# Side-chain swaps in a minibinder against a DUF2007 protein

The target is a DUF2007 domain-containing protein from Bacteroidota.

Target sequence: METSSNKLVTVLSSAFLHEIQIAKSKLQSEGIQSFIPDENMALIGFVENYRLQIRSFDVMRAKLILNSILE

Starting binder: SNFKLKPGMTKKDYAEAIAMLSREIAHGKSLREKGDAAQDLQRVFNDMEEKYSLKEIEKVVDEALEEVKGDEKAEKTLKLFYRDFLEALQ

The predicted pose of the binder on its target:
Amino acid sequence: METSSNKLVTVLSSAFLHEIQIAKSKLQSEGIQSFIPDENMALIGFVENYRLQIRSFDVMRAKLILNSILE
Amino acid sequence: SNFKLKPGMTKKDYAEAIAMLSREIAHGKSLREKGDAAQDLQRVFNDMEEKYSLKEIEKVVDEALEEVKGDEKAEKTLKLFYRDFLEALQ
Repeated sequence: METSSNKLVTVLSSAFLHEIQIAKSKLQSEGIQSFIPDENMALIGFVENYRLQIRSFDVMRAKLILNSILE
Repeated sequence: SNFKLKPGMTKKDYAEAIAMLSREIAHGKSLREKGDAAQDLQRVFNDMEEKYSLKEIEKVVDEALEEVKGDEKAEKTLKLFYRDFLEALQ
């Protein structure tokens, strides 16, 4: 069953790739897989905002973790 | 959190679980404890999504909010995570 639980959901957006990468590293340290879909496009200059995405199953835990490091 | 989904959960069971988990997230002593409860809350909402319409889920959440009435931190927590659930459906 390919349902909403398999969807990728954006949990953080930033104009600065390094901010997204720091957040991804934090989620990884907590055992949460995450993705930066536009990371490779940054090399050719087409991205205005980078997105950190996670599986919908992890949204609540991920947002709680990320709020602990974001102001 | 010691919560586990079981077969045959009723809407009342879901409301009690949401209320309990919202209190655990709101009052947890550590990020690990809060995160475990948040993951369980995610499982509860995902399980309801497989069984119920959004209107039915809204009624369950309303009942859970009544169960945490008077606990402002748990109420805020429940509302924020319910919003997160709804946003993830879009």

Every structure and change in binding described here is a computed prediction, not a measurement.

## Design 1: F45→M/F85→L/A88→I

With F45→M/F85→L/A88→I, predicted binding is weaker than for the starting binder, which remains the template for further swaps. Binder F45 rests against target M60, while F85 grazes that methionine and A88 grazes target K7 and V9. The variant has no reliable placement on the target, perhaps because M60 loses its aromatic neighbours at 45 and 85.

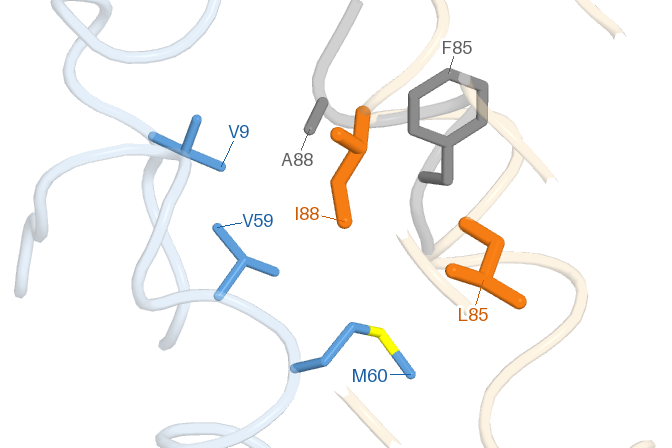
A88→I and F85→L near target V9, V59 and M60, with old side chains gray, new ones orange and target residues blue. Throughout, dashed lines are the polar contacts of just the one model drawn; the description keeps to bonds found in a majority of the models.

## Design 2: Q42→N

Q42→N alone gives a predicted loss. The binder's glutamine lies against target F57 and M60 and hydrogen-bonds to the backbone of V59 and M60. Asparagine is one methylene shorter and may reach that backbone less easily in this template.

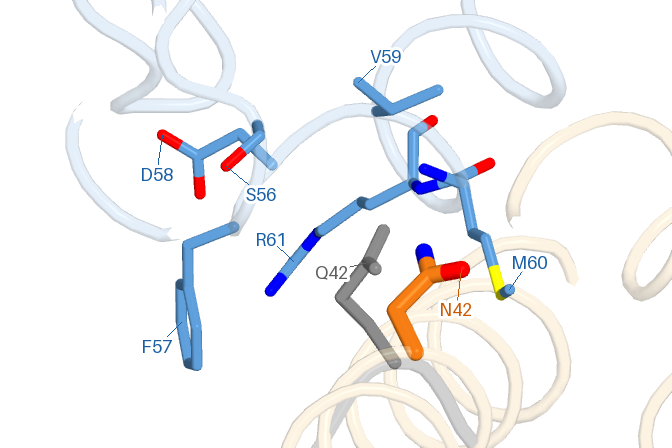
Q42→N overlaid on the template's pose, near target F57, V59 and M60.

## Design 3: L31→V/E87→V/L89→G

L31→V/E87→V/L89→G is predicted to diminish binding. Binder L31 touches target L64, E87 forms a salt bridge with target K63, and the L89 backbone hydrogen-bonds to target K7. The new contacts are uncertain, but valine cannot keep the salt bridge, and glycine may fray the end of helix 4.

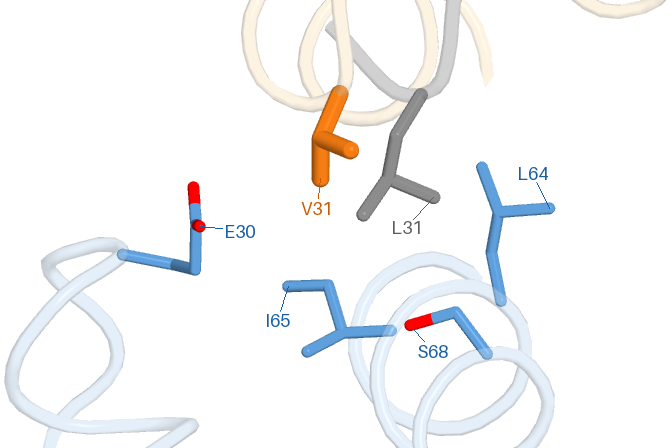
L31→V beside target L64, I65 and S68.

## Design 4: Y82→F

The Y82→F variant is predicted to bind worse. Binder Y82 has no lasting contact with the target, so the contacts do not explain why its hydroxyl matters.

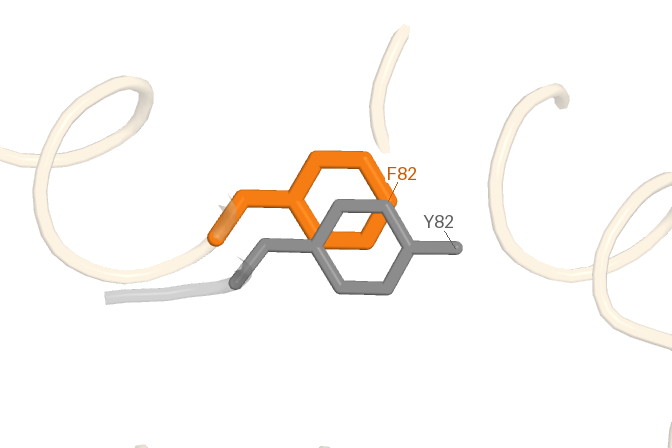
Y82→F, with no target residue near enough to draw.

## Design 5: I25→G/R43→H/F85→Y/Q90→F

I25→G/R43→H/F85→Y/Q90→F weakens predicted binding. Binder R43 leans on target F57 and the Q90 backbone bonds to target K7, while I25 and F85 skim target L64 and M60, respectively. No dependable complex emerges. Glycine may destabilize helix 1, or histidine may fall short of F57.

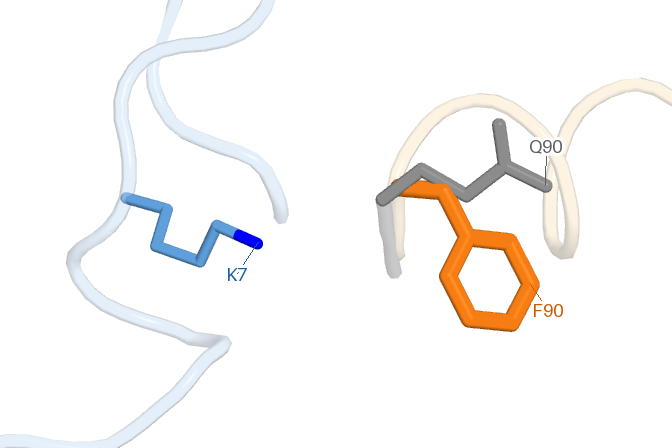
Q90→F overlaid on the template's pose, near target K7.

## Design 6: A38→Y/A88→L/L89→F

A38→Y/A88→L/L89→F brings a predicted loss. Binder A38 sits against target M60, with A88 and L89 near target K7. Each swap adds bulk, so crowding is plausible, although the variant's position is too uncertain to show it.

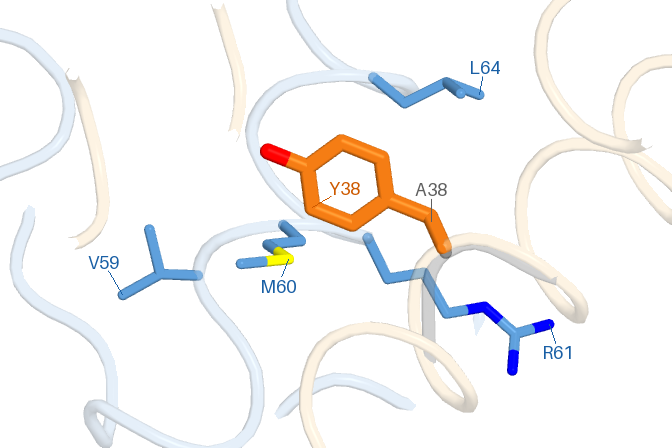
A38→Y overlaid on the template's pose, near target M60, R61 and L64.

## Design 7: A38→T

A38→T by itself is predicted to diminish binding. The alanine methyl fits against target M60. Threonine is larger, more polar and less suited to a helix, which suggests that this spot on binder helix 2 tolerates little change.

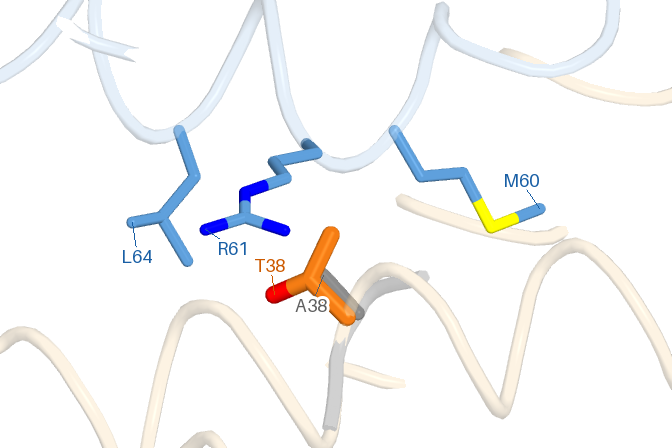
A38→T superimposed on the template, beside target M60, R61 and L64.

## Design 8: Q39→R

After Q39→R, predicted binding is weaker. Binder Q39 lies along target R61, so arginine would put like charges side by side. Repulsion is a reasonable inference, though the model cannot place the variant reliably.

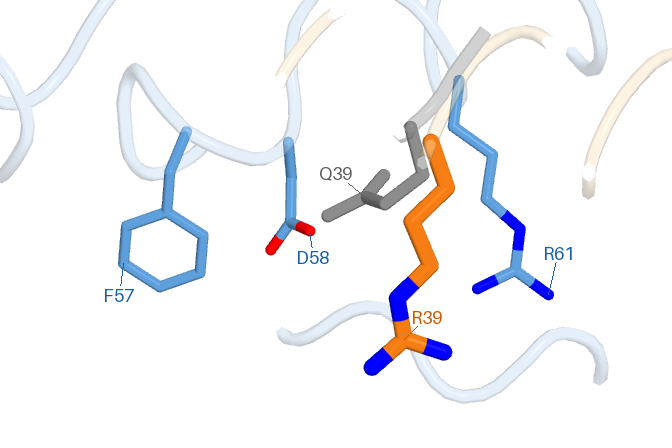
Q39→R near target F57, D58 and R61.

## Design 9: Q39→N/E49→F/A88→Y

The Q39→N/E49→F/A88→Y variant is predicted to bind worse. Its contacts are unresolved, but phenylalanine cannot reproduce the hydrogen bond from binder E49 to target S4. Asparagine also has less reach toward target R61, and tyrosine may crowd target V9.

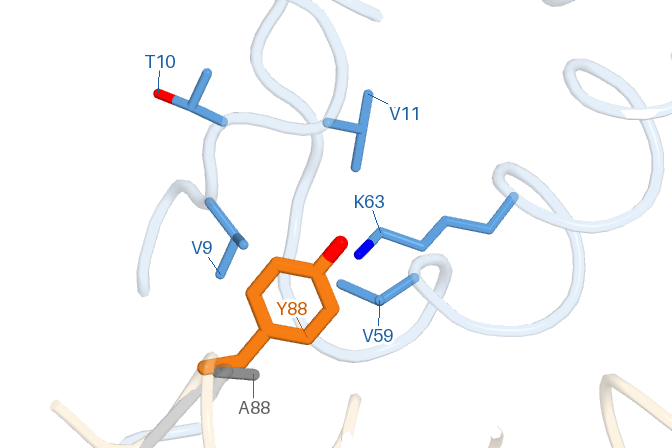
A88→Y overlaid on the template's pose, near target V9, V59 and K63.

## Design 10: D84→W

D84→W produces a large predicted gain. On binder helix 4, the aspartate touches target K63 and forms a salt bridge with it. Tryptophan gives up that charge pair and spreads across target K63, L64 and N67. Meanwhile, target L64 gains packing from binder M60-facing F81 and largely loses it from binder K34.

The broad indole ring probably buries the leucine and the hydrocarbon stem of the lysine, which can be worth more than a salt bridge competing with water. This design becomes the template.

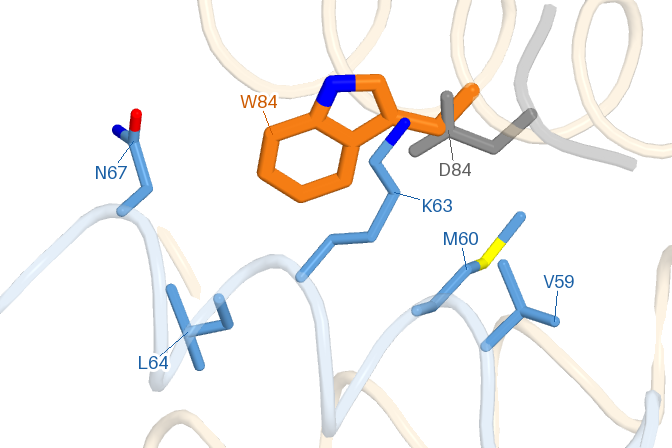
D84→W beside target K63, L64 and N67.

## Design 11: K34→Q/G35→A/Q42→V

With K34→Q/G35→A/Q42→V, predicted binding is much weaker than for the new template. Binder K34 and G35 only brush the target, whereas Q42 hydrogen-bonds to the backbone of target V59 and M60. A valine side chain cannot do so, making it the likeliest cause, though no trustworthy complex confirms this.

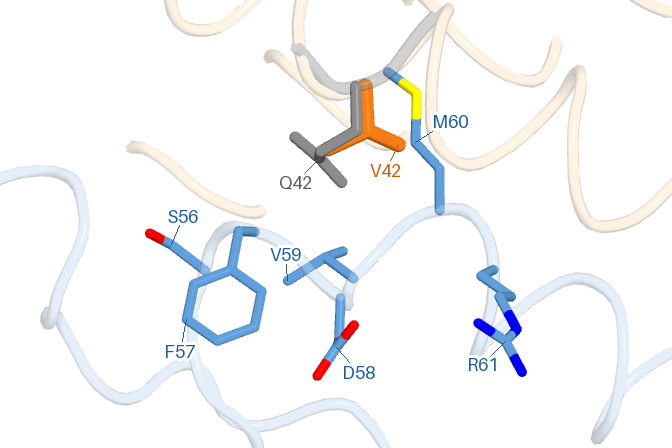
Q42→V superimposed on the template, near target F57, V59 and M60.

## Design 12: L31→A/A38→F/A88→I

L31→A/A38→F/A88→I gives a large predicted loss. In the template, L31 covers target L64 and I65, A38 meets target M60, and A88 nestles against target V9 and V59. The swaps may leave a gap at the first site and overfill the others.

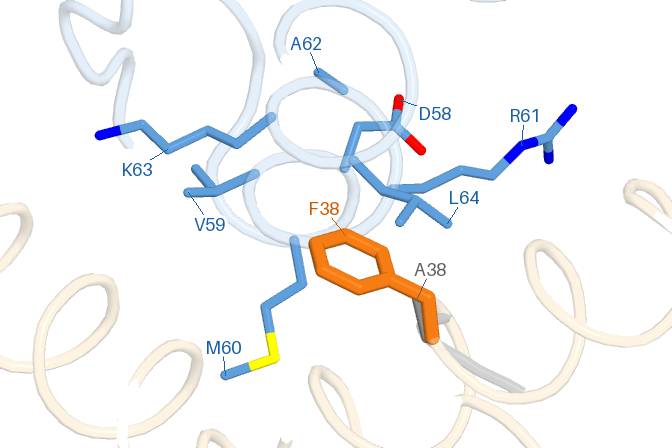
A38→F overlaid on the template's pose, near target M60, R61 and L64.

## Design 13: L31→F/A38→P/A88→N

L31→F/A38→P/A88→N is predicted to diminish binding sharply. The same nonpolar contacts are at stake, and the variant finds no clear position. Proline probably distorts binder helix 2 beside target M60, while asparagine brings a polar group toward the target's valines.

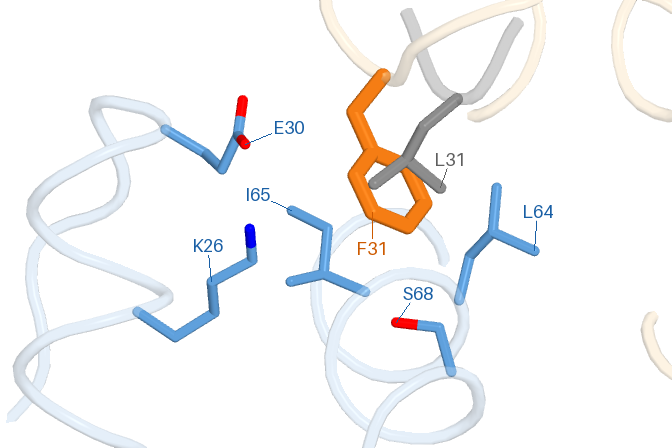
L31→F near target L64, I65 and S68.

## Design 14: G35→A/Q42→N/V68→I/F81→M

G35→A/Q42→N/V68→I/F81→M is predicted to boost binding, and all four swaps enter the template. Binder A35 presses against target R61 and I65, where glycine offered little contact, and N42 keeps the glutamine's packing and backbone hydrogen bonds. Binder M81 retains target M60 but releases L64, binder L31 shifts from target L64 to S68, and binder I68 makes no steady contact.

Alanine may fill a gap and steady helix 2, but no swap can be credited alone. Q42→N is unfavorable by itself in design 2, so its effect may depend on its surroundings or be outweighed here.

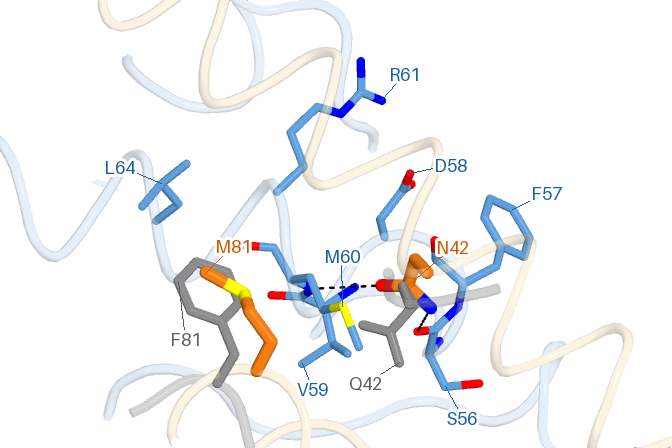
Q42→N and F81→M near target F57, V59, M60 and L64.

## Design 15: I25→V/K34→F/A38→L/Q39→M

The I25→V/K34→F/A38→L/Q39→M variant is predicted to bind far worse. Binder I25 touches target L64, which K34 only grazes, and Q39 now hydrogen-bonds to target D58 and the F57 backbone. The new arrangement is uncertain, but methionine lacks the amide for those bonds, and leucine at 38 may crowd target M60.

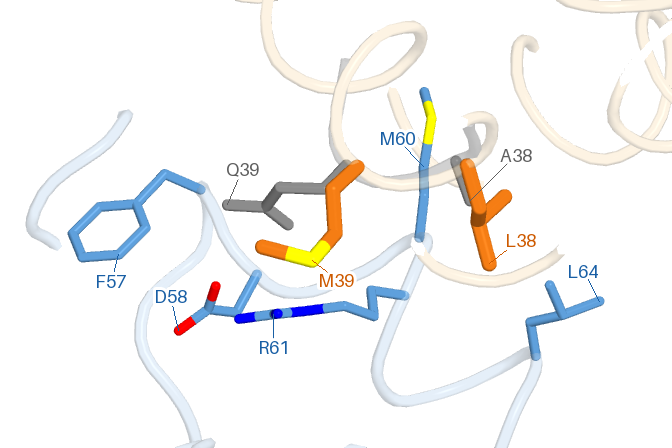
Q39→M and A38→L superimposed on the template, near target F57, D58, M60 and R61.

## Design 16: K6→Q/N46→D/F85→W

With K6→Q/N46→D/F85→W, predicted binding is stronger, and the design becomes the template. Binder W85 settles against target M60, which phenylalanine hardly reached. Binder D46 skims target S5 and F57 as asparagine did, and position 6 stays out of the interface.

Fuller burial of M60 is the most plausible reason, though the tryptophan is not tested alone. The gain comes even as binder Q39 loses its hydrogen bonds to target F57 and D58.

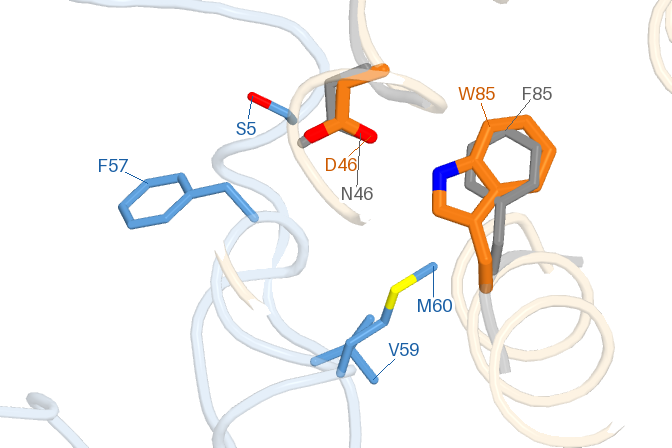
N46→D and F85→W near target S5, F57 and M60.

## Design 17: F45→Y/D46→K/E87→D/L89→F

F45→Y/D46→K/E87→D/L89→F causes a large predicted loss. Binder Y45 still meets target M60, and the F89 backbone still bonds to target K7. The shorter D87, however, loses the salt bridge to target K63, and binder A35 parts from target I65.

These losses may outweigh the new packing of binder K46 against target S5 and the new hydrogen bonds from binder Q39 and N42 to target D58 and the S56 backbone, respectively.

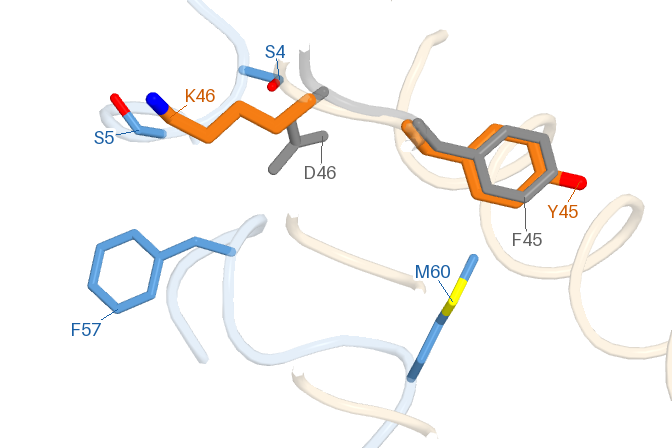
D46→K and F45→Y near target S5, F57 and M60.

## Design 18: L41→I/A88→D/L89→F

L41→I/A88→D/L89→F leaves predicted binding much weaker. Binder L41 flanks target M60, A88 rests on target V59, and the A88 and L89 backbones bond to target K7. The variant has no reliable placement, perhaps because aspartate puts a charge against valine or isoleucine fits M60 poorly.

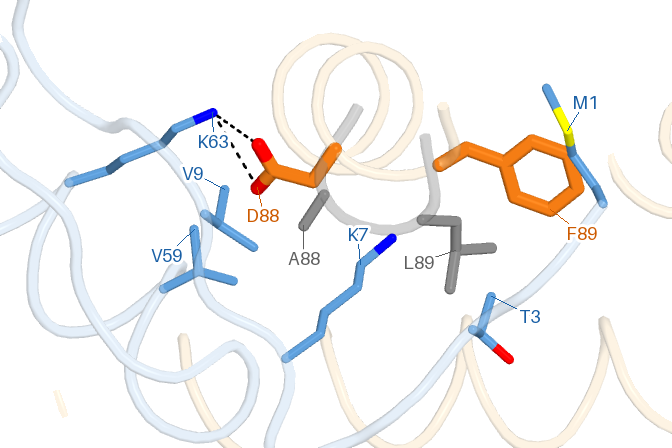
A88→D and L89→F near target K7, V9 and V59.

## Design 19: L31→M/M81→H/W84→L/W85→F

L31→M/M81→H/W84→L/W85→F is predicted to diminish binding greatly. The new contacts cannot be assigned. Smaller side chains at 84 and 85 probably cover less of the target helix from M60 to N67, histidine adds polarity beside target M60, and methionine at 31 may alter the fit against target I65 and S68.

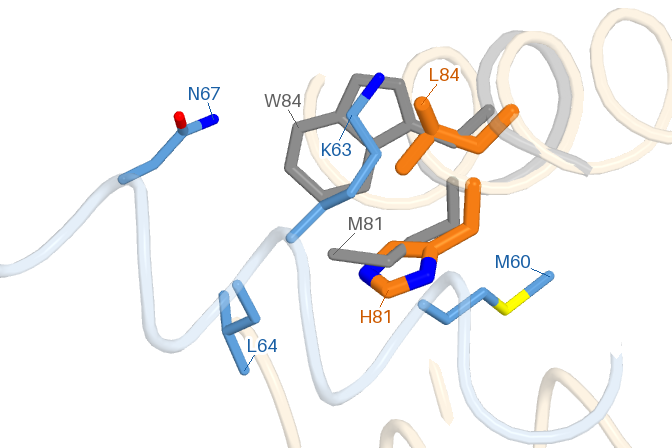
W84→L and M81→H overlaid on the template's pose, near target M60, K63, L64 and N67.

## What the target wants from a binder

Design 16 is the best overall, with much stronger predicted binding than the starting binder and a confidently modelled interface. It carries K6→Q/G35→A/Q42→N/N46→D/V68→I/F81→M/D84→W/F85→W.

Final binder: SNFKLQPGMTKKDYAEAIAMLSREIAHGKSLREKADAAQDLNRVFDDMEEKYSLKEIEKVVDEALEEIKGDEKAEKTLKLMYRWWLEALQ

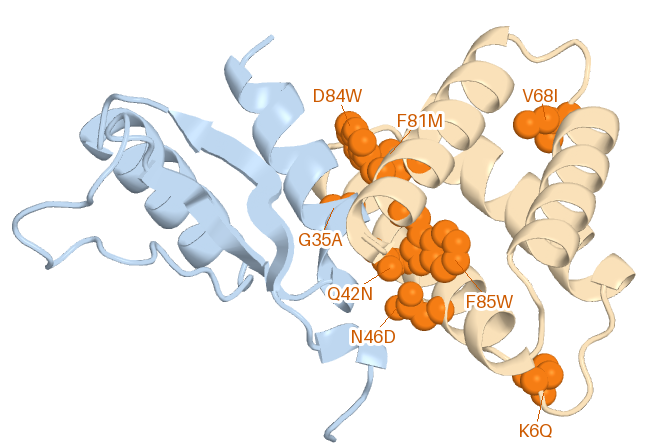
The final complex, with the target pale blue, the binder pale orange and side chains that differ from the start as orange spheres.

The predictions favor a nonpolar pocket around target M60, built from binder A38, L41, F45, M81 and W85. They also favor a broad aromatic at 84 across target K63, L64 and N67, where tryptophan gives the only gain traced to a single swap. Binder I25, L31 and A35 extend the nonpolar cover along that target helix.

The favored polar groups are an amide at 42 for the backbone of target V59 and M60, glutamine at 39 beside target R61, and glutamate at 87, long enough to reach target K63. Alanine suits position 88, next to target V59, where the binder's backbone bonds to target K7.

The predictions argue against enlarging A38, placing a positive charge at 39 or removing the hydroxyl of Y82. Evidence from combined swaps also discourages adding bulk or charge at 88, losing the amide at 42, shortening E87, and putting proline or glycine into the binder's helices.